Interviewer: The target is a virulence protein from Bacteroidales: MKREIIHITEDGRIVIPAVHSDKIRMDEAELVGLFNVVAPTLRAAKRRIYKLGILQPFTAEQRIPLKEGYQVVYNLEMIFALAFQINTYPAQQLREYIISRLFQSEKSMVICMMNGNHKSYLKC

The starting nanobody is: QVQLQESGGGLVQAGGSLRLSCAASGNTISDFAVGWYRQAPGKEREFVAGIYGGNTYYADSVKGRFTISRDNAKNTVYLQMNSLKPEDTAVYYCAATDTDRGKQYWGQGTQVTVSS

Co-folded model of the target and the binder:
Amino acid sequence: MKREIIHITEDGRIVIPAVHSDKIRMDEAELVGLFNVVAPTLRAAKRRIYKLGILQPFTAEQRIPLKEGYQVVYNLEMIFALAFQINTYPAQQLREYIISRLFQSEKSMVICMMNGNHKSYLKC
Amino acid sequence: QVQLQESGGGLVQAGGSLRLSCAASGNTISDFAVGWYRQAPGKEREFVAGIYGGNTYYADSVKGRFTISRDNAKNTVYLQMNSLKPEDTAVYYCAATDTDRGKQYWGQGTQVTVSS
């Protein structure tokens, strides 16, 4: 399966591919490069996310078979969670981008919450 | 070092039930994130069900039919599969993740075949 990554160009811009979100999968080395950290720092952030129960390994990680062994990749939700756990300039830029995209709408955003069948979400 | 061994797979008619077991040895997995995955021929491995932190999680395709549970005294995680469909035919894998150390362990898989 083809996968896409978020990366930094030589001139310092972050590129988010124009693809469906489920196509974005990044391995540890790619995340190290994106966030400008060392691998132990990335792993510590991942452990914090799992320890807090924000995400779970069985949904955030995927093993992709290689000729010899496996490659572990992380979905977009984990990539964004890491951006909020890591204190680097690329992580800050990614956080600011996410926030700005949400607040470009002319209308209020409605998020449907299916827990408890609450009628306040009728537009869903 | 943890070793995982799946068992309980086999051939079953559509509408039937199977119970898979994932037995761990070498260390306890009571605090690990434990998941069941499946892979059908020609398809990517997909998440089926998981148990972590007192909570259970299910893929939409199995919700209401499959139940994951844990018996810490036996160091074993179970997947009860009811109302089986031919689409459930796959090799089922157990994986356990030590979230404190970032180490993941996989079983060898067990074949489940659902005949129509």

Designer: Every structure and binding effect discussed here is predicted, and none is measured.

Interviewer: With each chain numbered sequentially, what does Y52W+D100Q do to the nanobody?

Designer: It underperforms the starting design badly in silico. Originally, Tyr52 in CDR2 lies against target Tyr50 and Phe58 and hydrogen-bonds to the Tyr50 backbone, while Asp100 in CDR3 forms a salt bridge with target Lys51. Tryptophan may be too bulky, and glutamine lacks the charge, but the variant cannot be placed reliably.

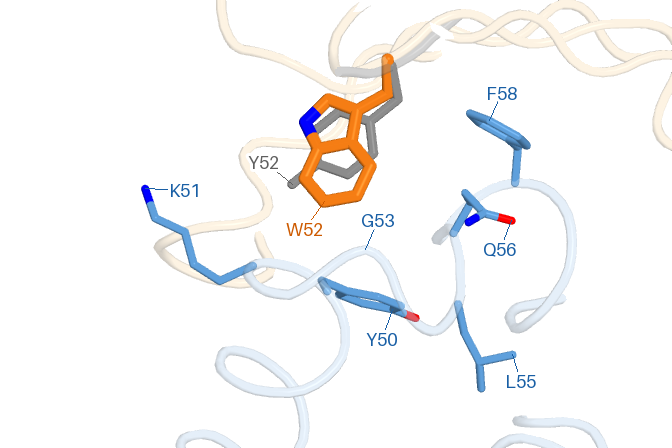
Y52W is laid onto the earlier pose, with the old side chain gray, the new one orange, and target residues including Tyr50 and Phe58 blue. In every panel, a dashed line is a polar contact in that particular model; a bond that most other predictions lack is treated as absent in the text.

Interviewer: And Y52N+D100E at the same positions?

Designer: The modelled interface deteriorates, and the pose is uncertain. Glutamate keeps the negative charge at a longer reach, while asparagine gives up the ring that meets target Tyr50 and Phe58. Either could be responsible.

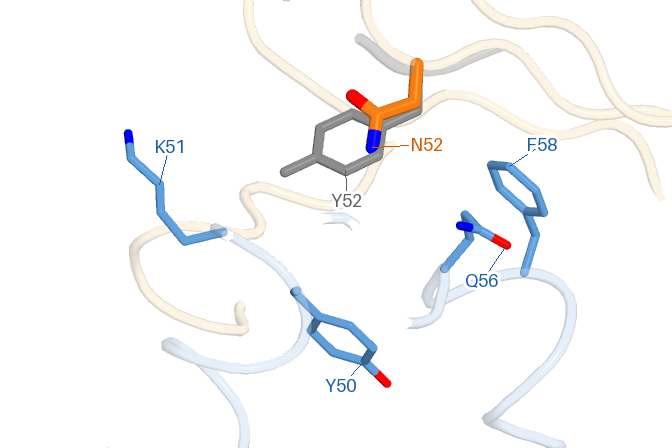
Y52N is overlaid on the earlier pose near target Tyr50, Lys51 and Phe58.

Interviewer: How does Y57D+D100F fare?

Designer: It is expected to hurt greatly. Tyr57 in CDR2 rests on target Gln56 and Phe58, a surface that a short, charged aspartate probably covers poorly. Phenylalanine cannot keep the salt bridge to target Lys51, and no dependable pose emerges.

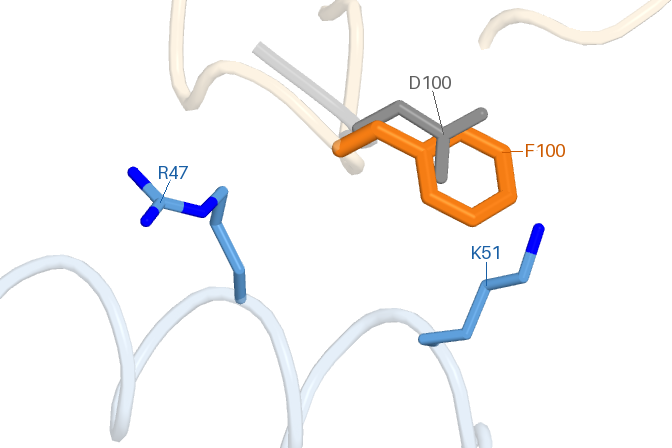
D100F appears on the earlier pose beside target Arg47 and Lys51.

Interviewer: What about G35M+Q104T?

Designer: The modelled interface deteriorates sharply, leaving the new contacts unknown. Gly35 in CDR1 only grazes target Phe58, and methionine may crowd that ring. In CDR3, threonine may be too short to keep Gln104's hydrogen bond to target Arg63.

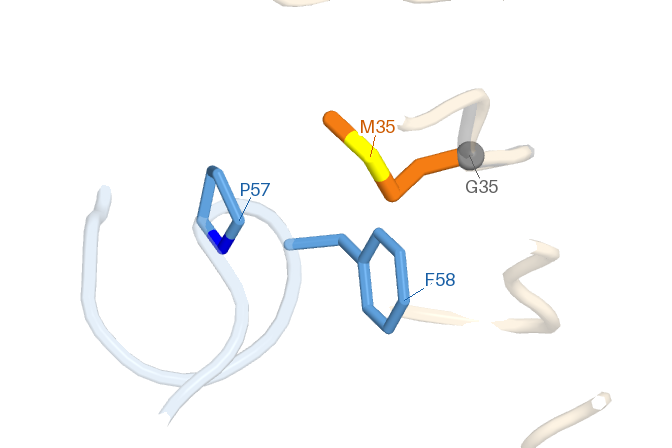
G35M is superimposed on the earlier pose with target Pro57 and Phe58.

Interviewer: The next round is Y57T+D100Q. What happens?

Designer: It underperforms by a wide margin in silico, with no trustworthy placement. The likely costs are the aromatic contact with target Gln56 and Phe58 and the charge facing target Lys51, though their shares cannot be separated.

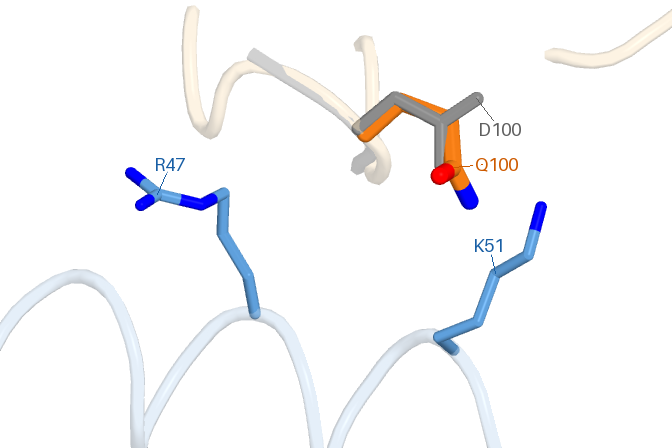
D100Q is drawn on the earlier pose near target Arg47 and Lys51.

Interviewer: What comes of I51W+T99W?

Designer: Predicted binding is about unchanged, so the starting design remains the current lead. Position 51 in CDR2 only brushes target Phe58 with either side chain. In CDR3, Thr99 lies against target Tyr50 and Pro57, whereas Trp99, in a different pose, meets a patch including target Arg25, Gln62 and Val73 and hydrogen-bonds to the backbones of Thr59 and Glu61. New contacts need not bring a net gain.

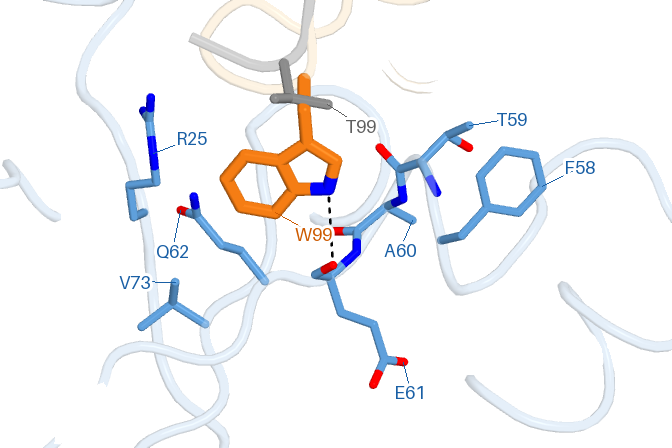
T99W is shown near target Arg25, Thr59 and Glu61, with the old binder laid onto the new pose.

Interviewer: And G50W+Q104E?

Designer: That pair is expected to hurt severely, and its pose is unresolved. Gly50 in CDR2 sits at the edge of target Phe58, perhaps without room for tryptophan. Glutamate could in principle pair with target Arg63, Gln104's partner, but any benefit is undetectable here.

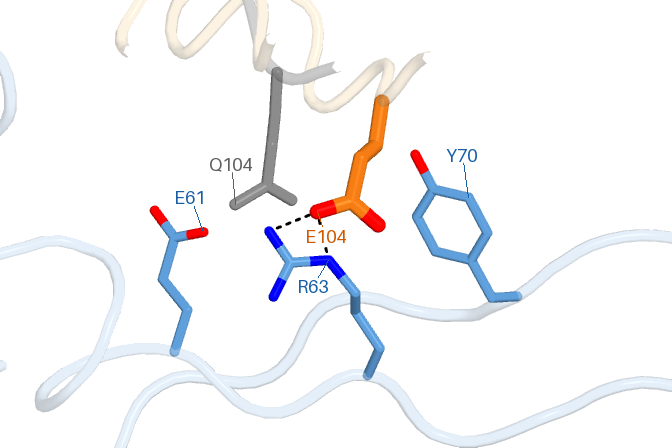
Q104E is shown with target Glu61, Arg63 and Tyr70.

Interviewer: What does A33T+G50D do?

Designer: The modelled interface deteriorates greatly, with no reliable pose. Ala33 in CDR1 touches target Pro57 and Phe58, and binder Gly50 borders the same phenylalanine. Both replacements add bulk there, and aspartate may put a charge against the nonpolar ring.

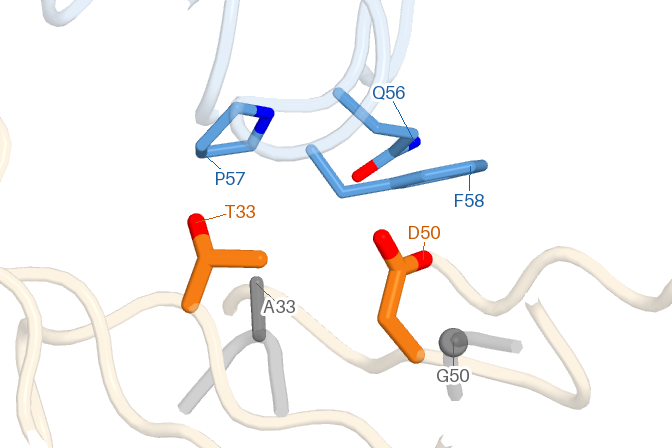
A33T+G50D is shown beside target Gln56, Pro57 and Phe58.

Interviewer: How about G50A+R101G?

Designer: It underperforms heavily in silico and has no clear placement. Even a methyl at binder position 50 may crowd target Phe58. Arg101 has no consistent target contact, but glycine there could loosen CDR3.

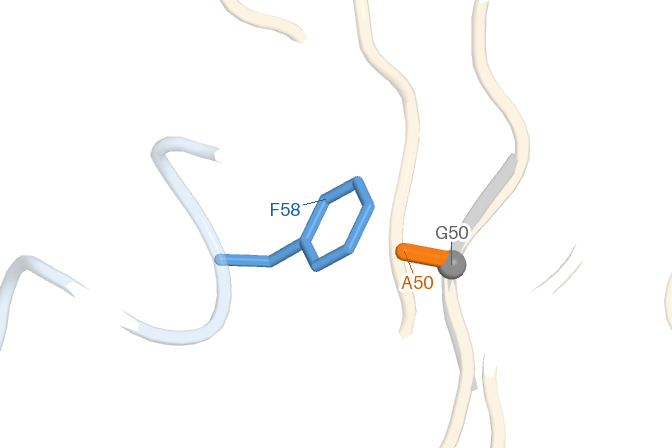
G50A is laid onto the earlier pose next to target Phe58.

Interviewer: What is the outcome for A33T+T99V?

Designer: The modelled interface improves, making this the current lead. Thr33 keeps alanine's contacts with target Pro57 and Phe58. Val99 trades a hydroxyl for a methyl, stays on target Tyr50, and touches Lys51 instead of Pro57, plausibly suiting the ring and lysine's hydrocarbon stem. Binder Tyr52 switches its hydrogen bond from the backbone of target Tyr50 to that of Lys51. Neither replacement earns sole credit, but tolerance of Thr33 casts suspicion on G50D earlier.

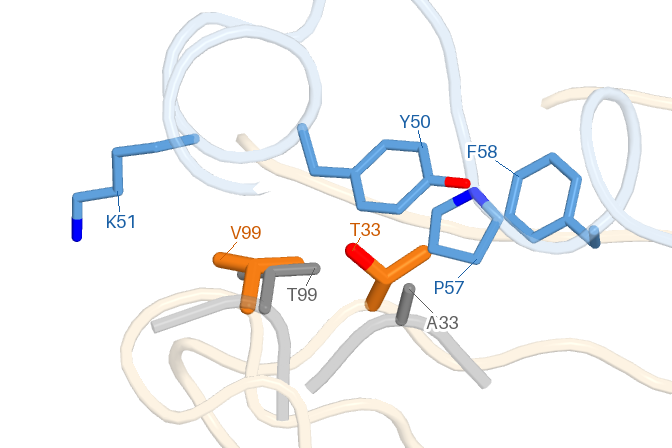
A33T+T99V is shown with target Tyr50, Lys51, Pro57 and Phe58.

Interviewer: From that design, what does T33W+G35V give?

Designer: It is expected to hurt a great deal. Both CDR1 replacements add volume near target Phe58, which Thr33 already touches along with Pro57. Crowding is plausible, though there is no dependable pose to confirm it.

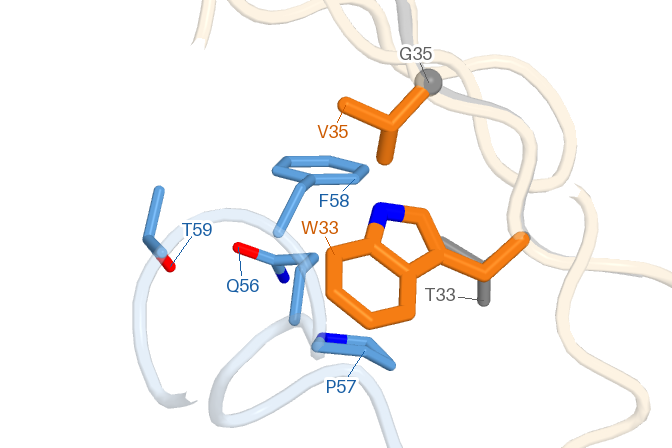
T33W+G35V is overlaid on the earlier pose near target Pro57 and Phe58.

Interviewer: And T33K+V34Y?

Designer: This strongly underperforms the current lead in silico, with its placement uncertain. Lysine brings length and charge to the nonpolar target Pro57 and Phe58. Binder Val34 scarcely reaches Phe58, so tyrosine might instead disturb the nanobody's own packing.

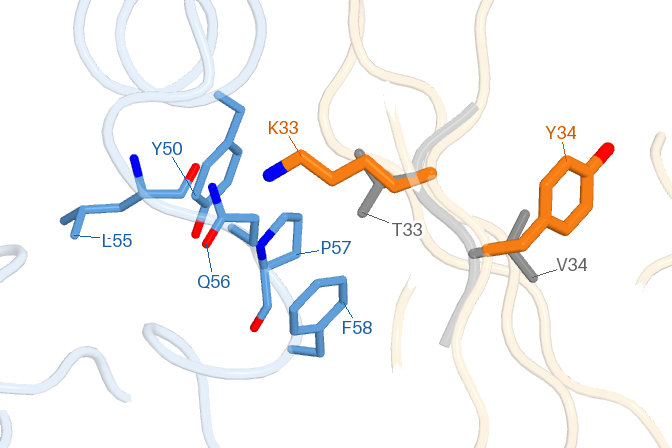
T33K+V34Y appears on the earlier pose with target Tyr50, Pro57 and Phe58.

Interviewer: What happens with Y57S+V99Q?

Designer: The modelled interface deteriorates steeply, and no pose is convincing. Binder Tyr57 hydrogen-bonds to target Gln56 and covers Phe58, probably beyond serine's reach. Glutamine puts a longer, polar group where Val99 meets target Tyr50 and Lys51.

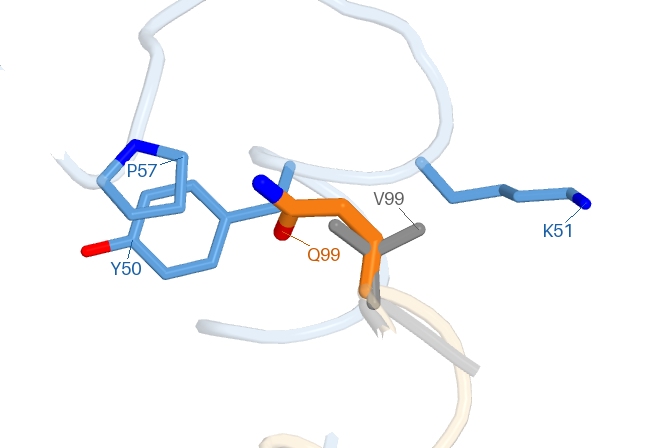
V99Q is superimposed on the earlier pose beside target Tyr50, Lys51 and Pro57.

Interviewer: How does the round with G53D+G54R go?

Designer: It outperforms the current lead in silico, and both replacements carry forward. Neither CDR2 glycine has a steady target contact. Asp53 now rests against target Lys51, where its negative charge may be welcome, while Arg54 finds no consistent partner. As the pose shifts, binder Asn55 gains hydrogen bonds to the backbones of target Tyr50 and Lys51, binder Tyr52 loses its bond to Lys51, and framework Tyr37 leaves target Phe58. The benefit may partly reflect a reseated loop.

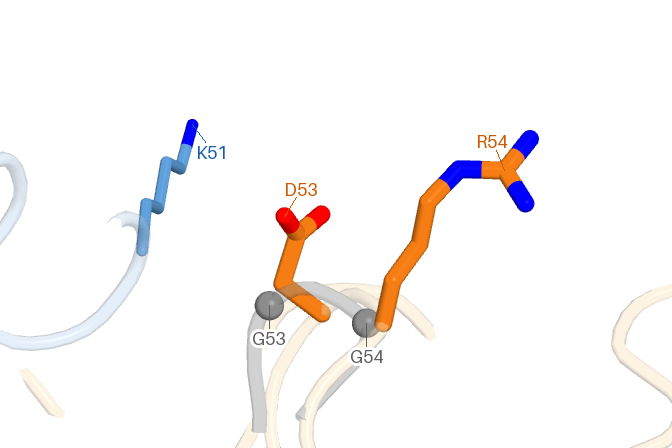
G53D+G54R is shown with target Lys51, the old binder laid onto the new pose.

Interviewer: What about Y57L+G102L?

Designer: It is expected to hurt. Binder Tyr57 lies across target Gln56, Pro57 and Phe58, whereas leucine only skims that area. In CDR3, Leu102 keeps glycine's backbone hydrogen bond to target Arg63, loses the one to Tyr70 and touches Val72. Binder Asp31 gains a salt bridge to target Lys51 as Asp53 lets go, but the gains apparently fall short of the losses.

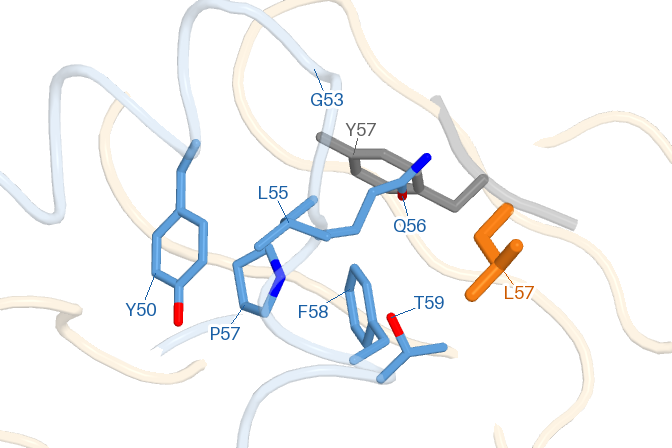
Y57L is shown among target Gln56, Pro57, Phe58 and Thr59.

Interviewer: And Y52D+N55Q?

Designer: The modelled interface deteriorates drastically. In the current lead, Tyr52 hydrogen-bonds to target Arg47 and rests on Tyr50 and Lys51; aspartate merely grazes target Gln56. Gln55 loses asparagine's bonds to the target backbone, perhaps through its extra length. The pose shifts, and new contacts elsewhere do not seem to compensate.

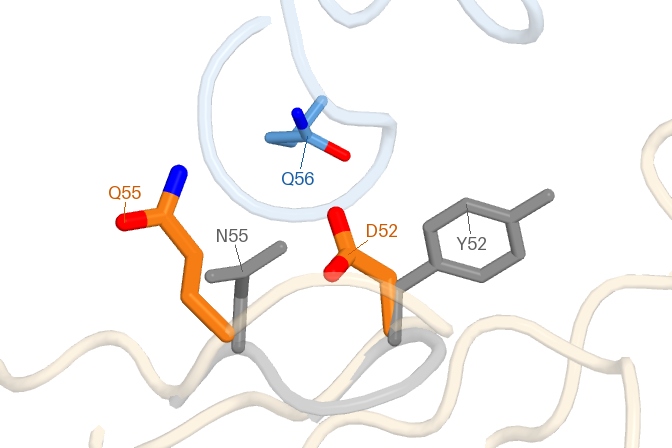
Y52D+N55Q is shown with target Gln56, the old binder overlaid on the new pose.

Interviewer: What does T33A+R101M do?

Designer: It is expected to help, and becomes the current lead. Restored Ala33 still touches target Pro57 and Phe58. Binder Arg101 makes a backbone hydrogen bond to target Tyr70 but sits near the similarly charged target Arg43. Neutral methionine gives up that bond and lies against Arg43, probably relieving repulsion, while binder Asp100 gains a backbone hydrogen bond to the same arginine. Neither replacement's contribution is isolated.

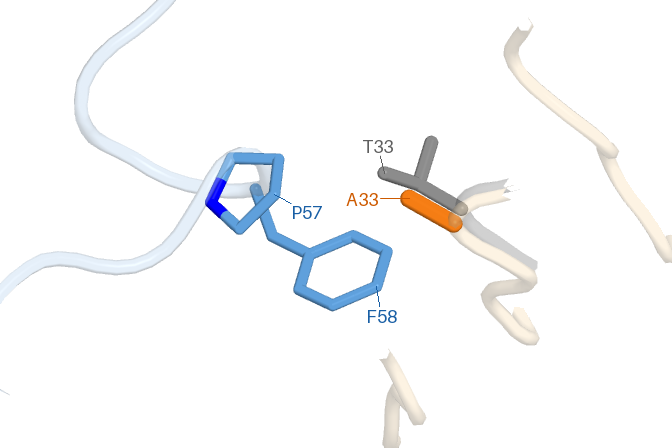
T33A is shown against target Pro57 and Phe58.

Interviewer: Which design is best overall?

Designer: The one carrying G53D+G54R+T99V+R101M, which far outperforms the start in silico and has a confidently predicted interface: QVQLQESGGGLVQAGGSLRLSCAASGNTISDFAVGWYRQAPGKEREFVAGIYDRNTYYADSVKGRFTISRDNAKNTVYLQMNSLKPEDTAVYYCAATDVDMGKQYWGQGTQVTVSS

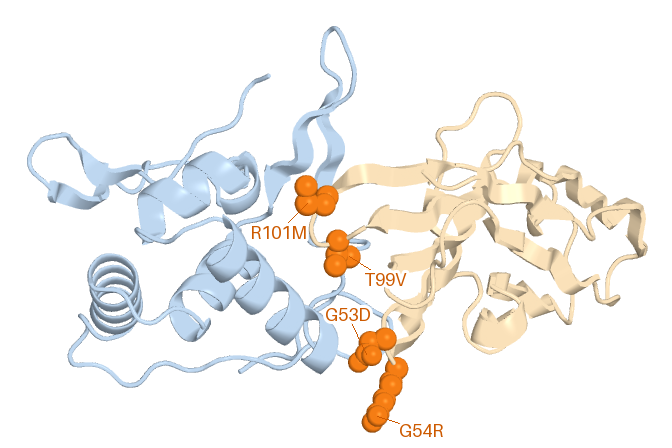
The final complex shows the target in pale blue, the binder in pale orange, and side chains that differ from the start as orange spheres.

Interviewer: So what does this target want from a binder?

Designer: The predictions favor aromatic cover for target Tyr50, Pro57 and Phe58, supplied by binder Tyr52, Tyr57 and framework Phe47. They favor small binder residues nearby: alanine or threonine at 33, glycine at 35 and 50, and a compact, nonpolar valine at 99.

Along the target's basic helix, they favor acidic or neutral partners. Binder Asp53 and Asn55 meet target Lys51, Asp100 forms a salt bridge with target Arg47, and Met101 rests on target Arg43. The backbones of binder Gly102 and Gln104 add hydrogen bonds to target Arg63 and Tyr70, respectively.

They argue against replacing binder Tyr52 or Tyr57, crowding target Phe58, removing binder Asp100's charge, or placing a positive charge beside target Arg43. Because every round pairs replacements, these single-position preferences remain inferences.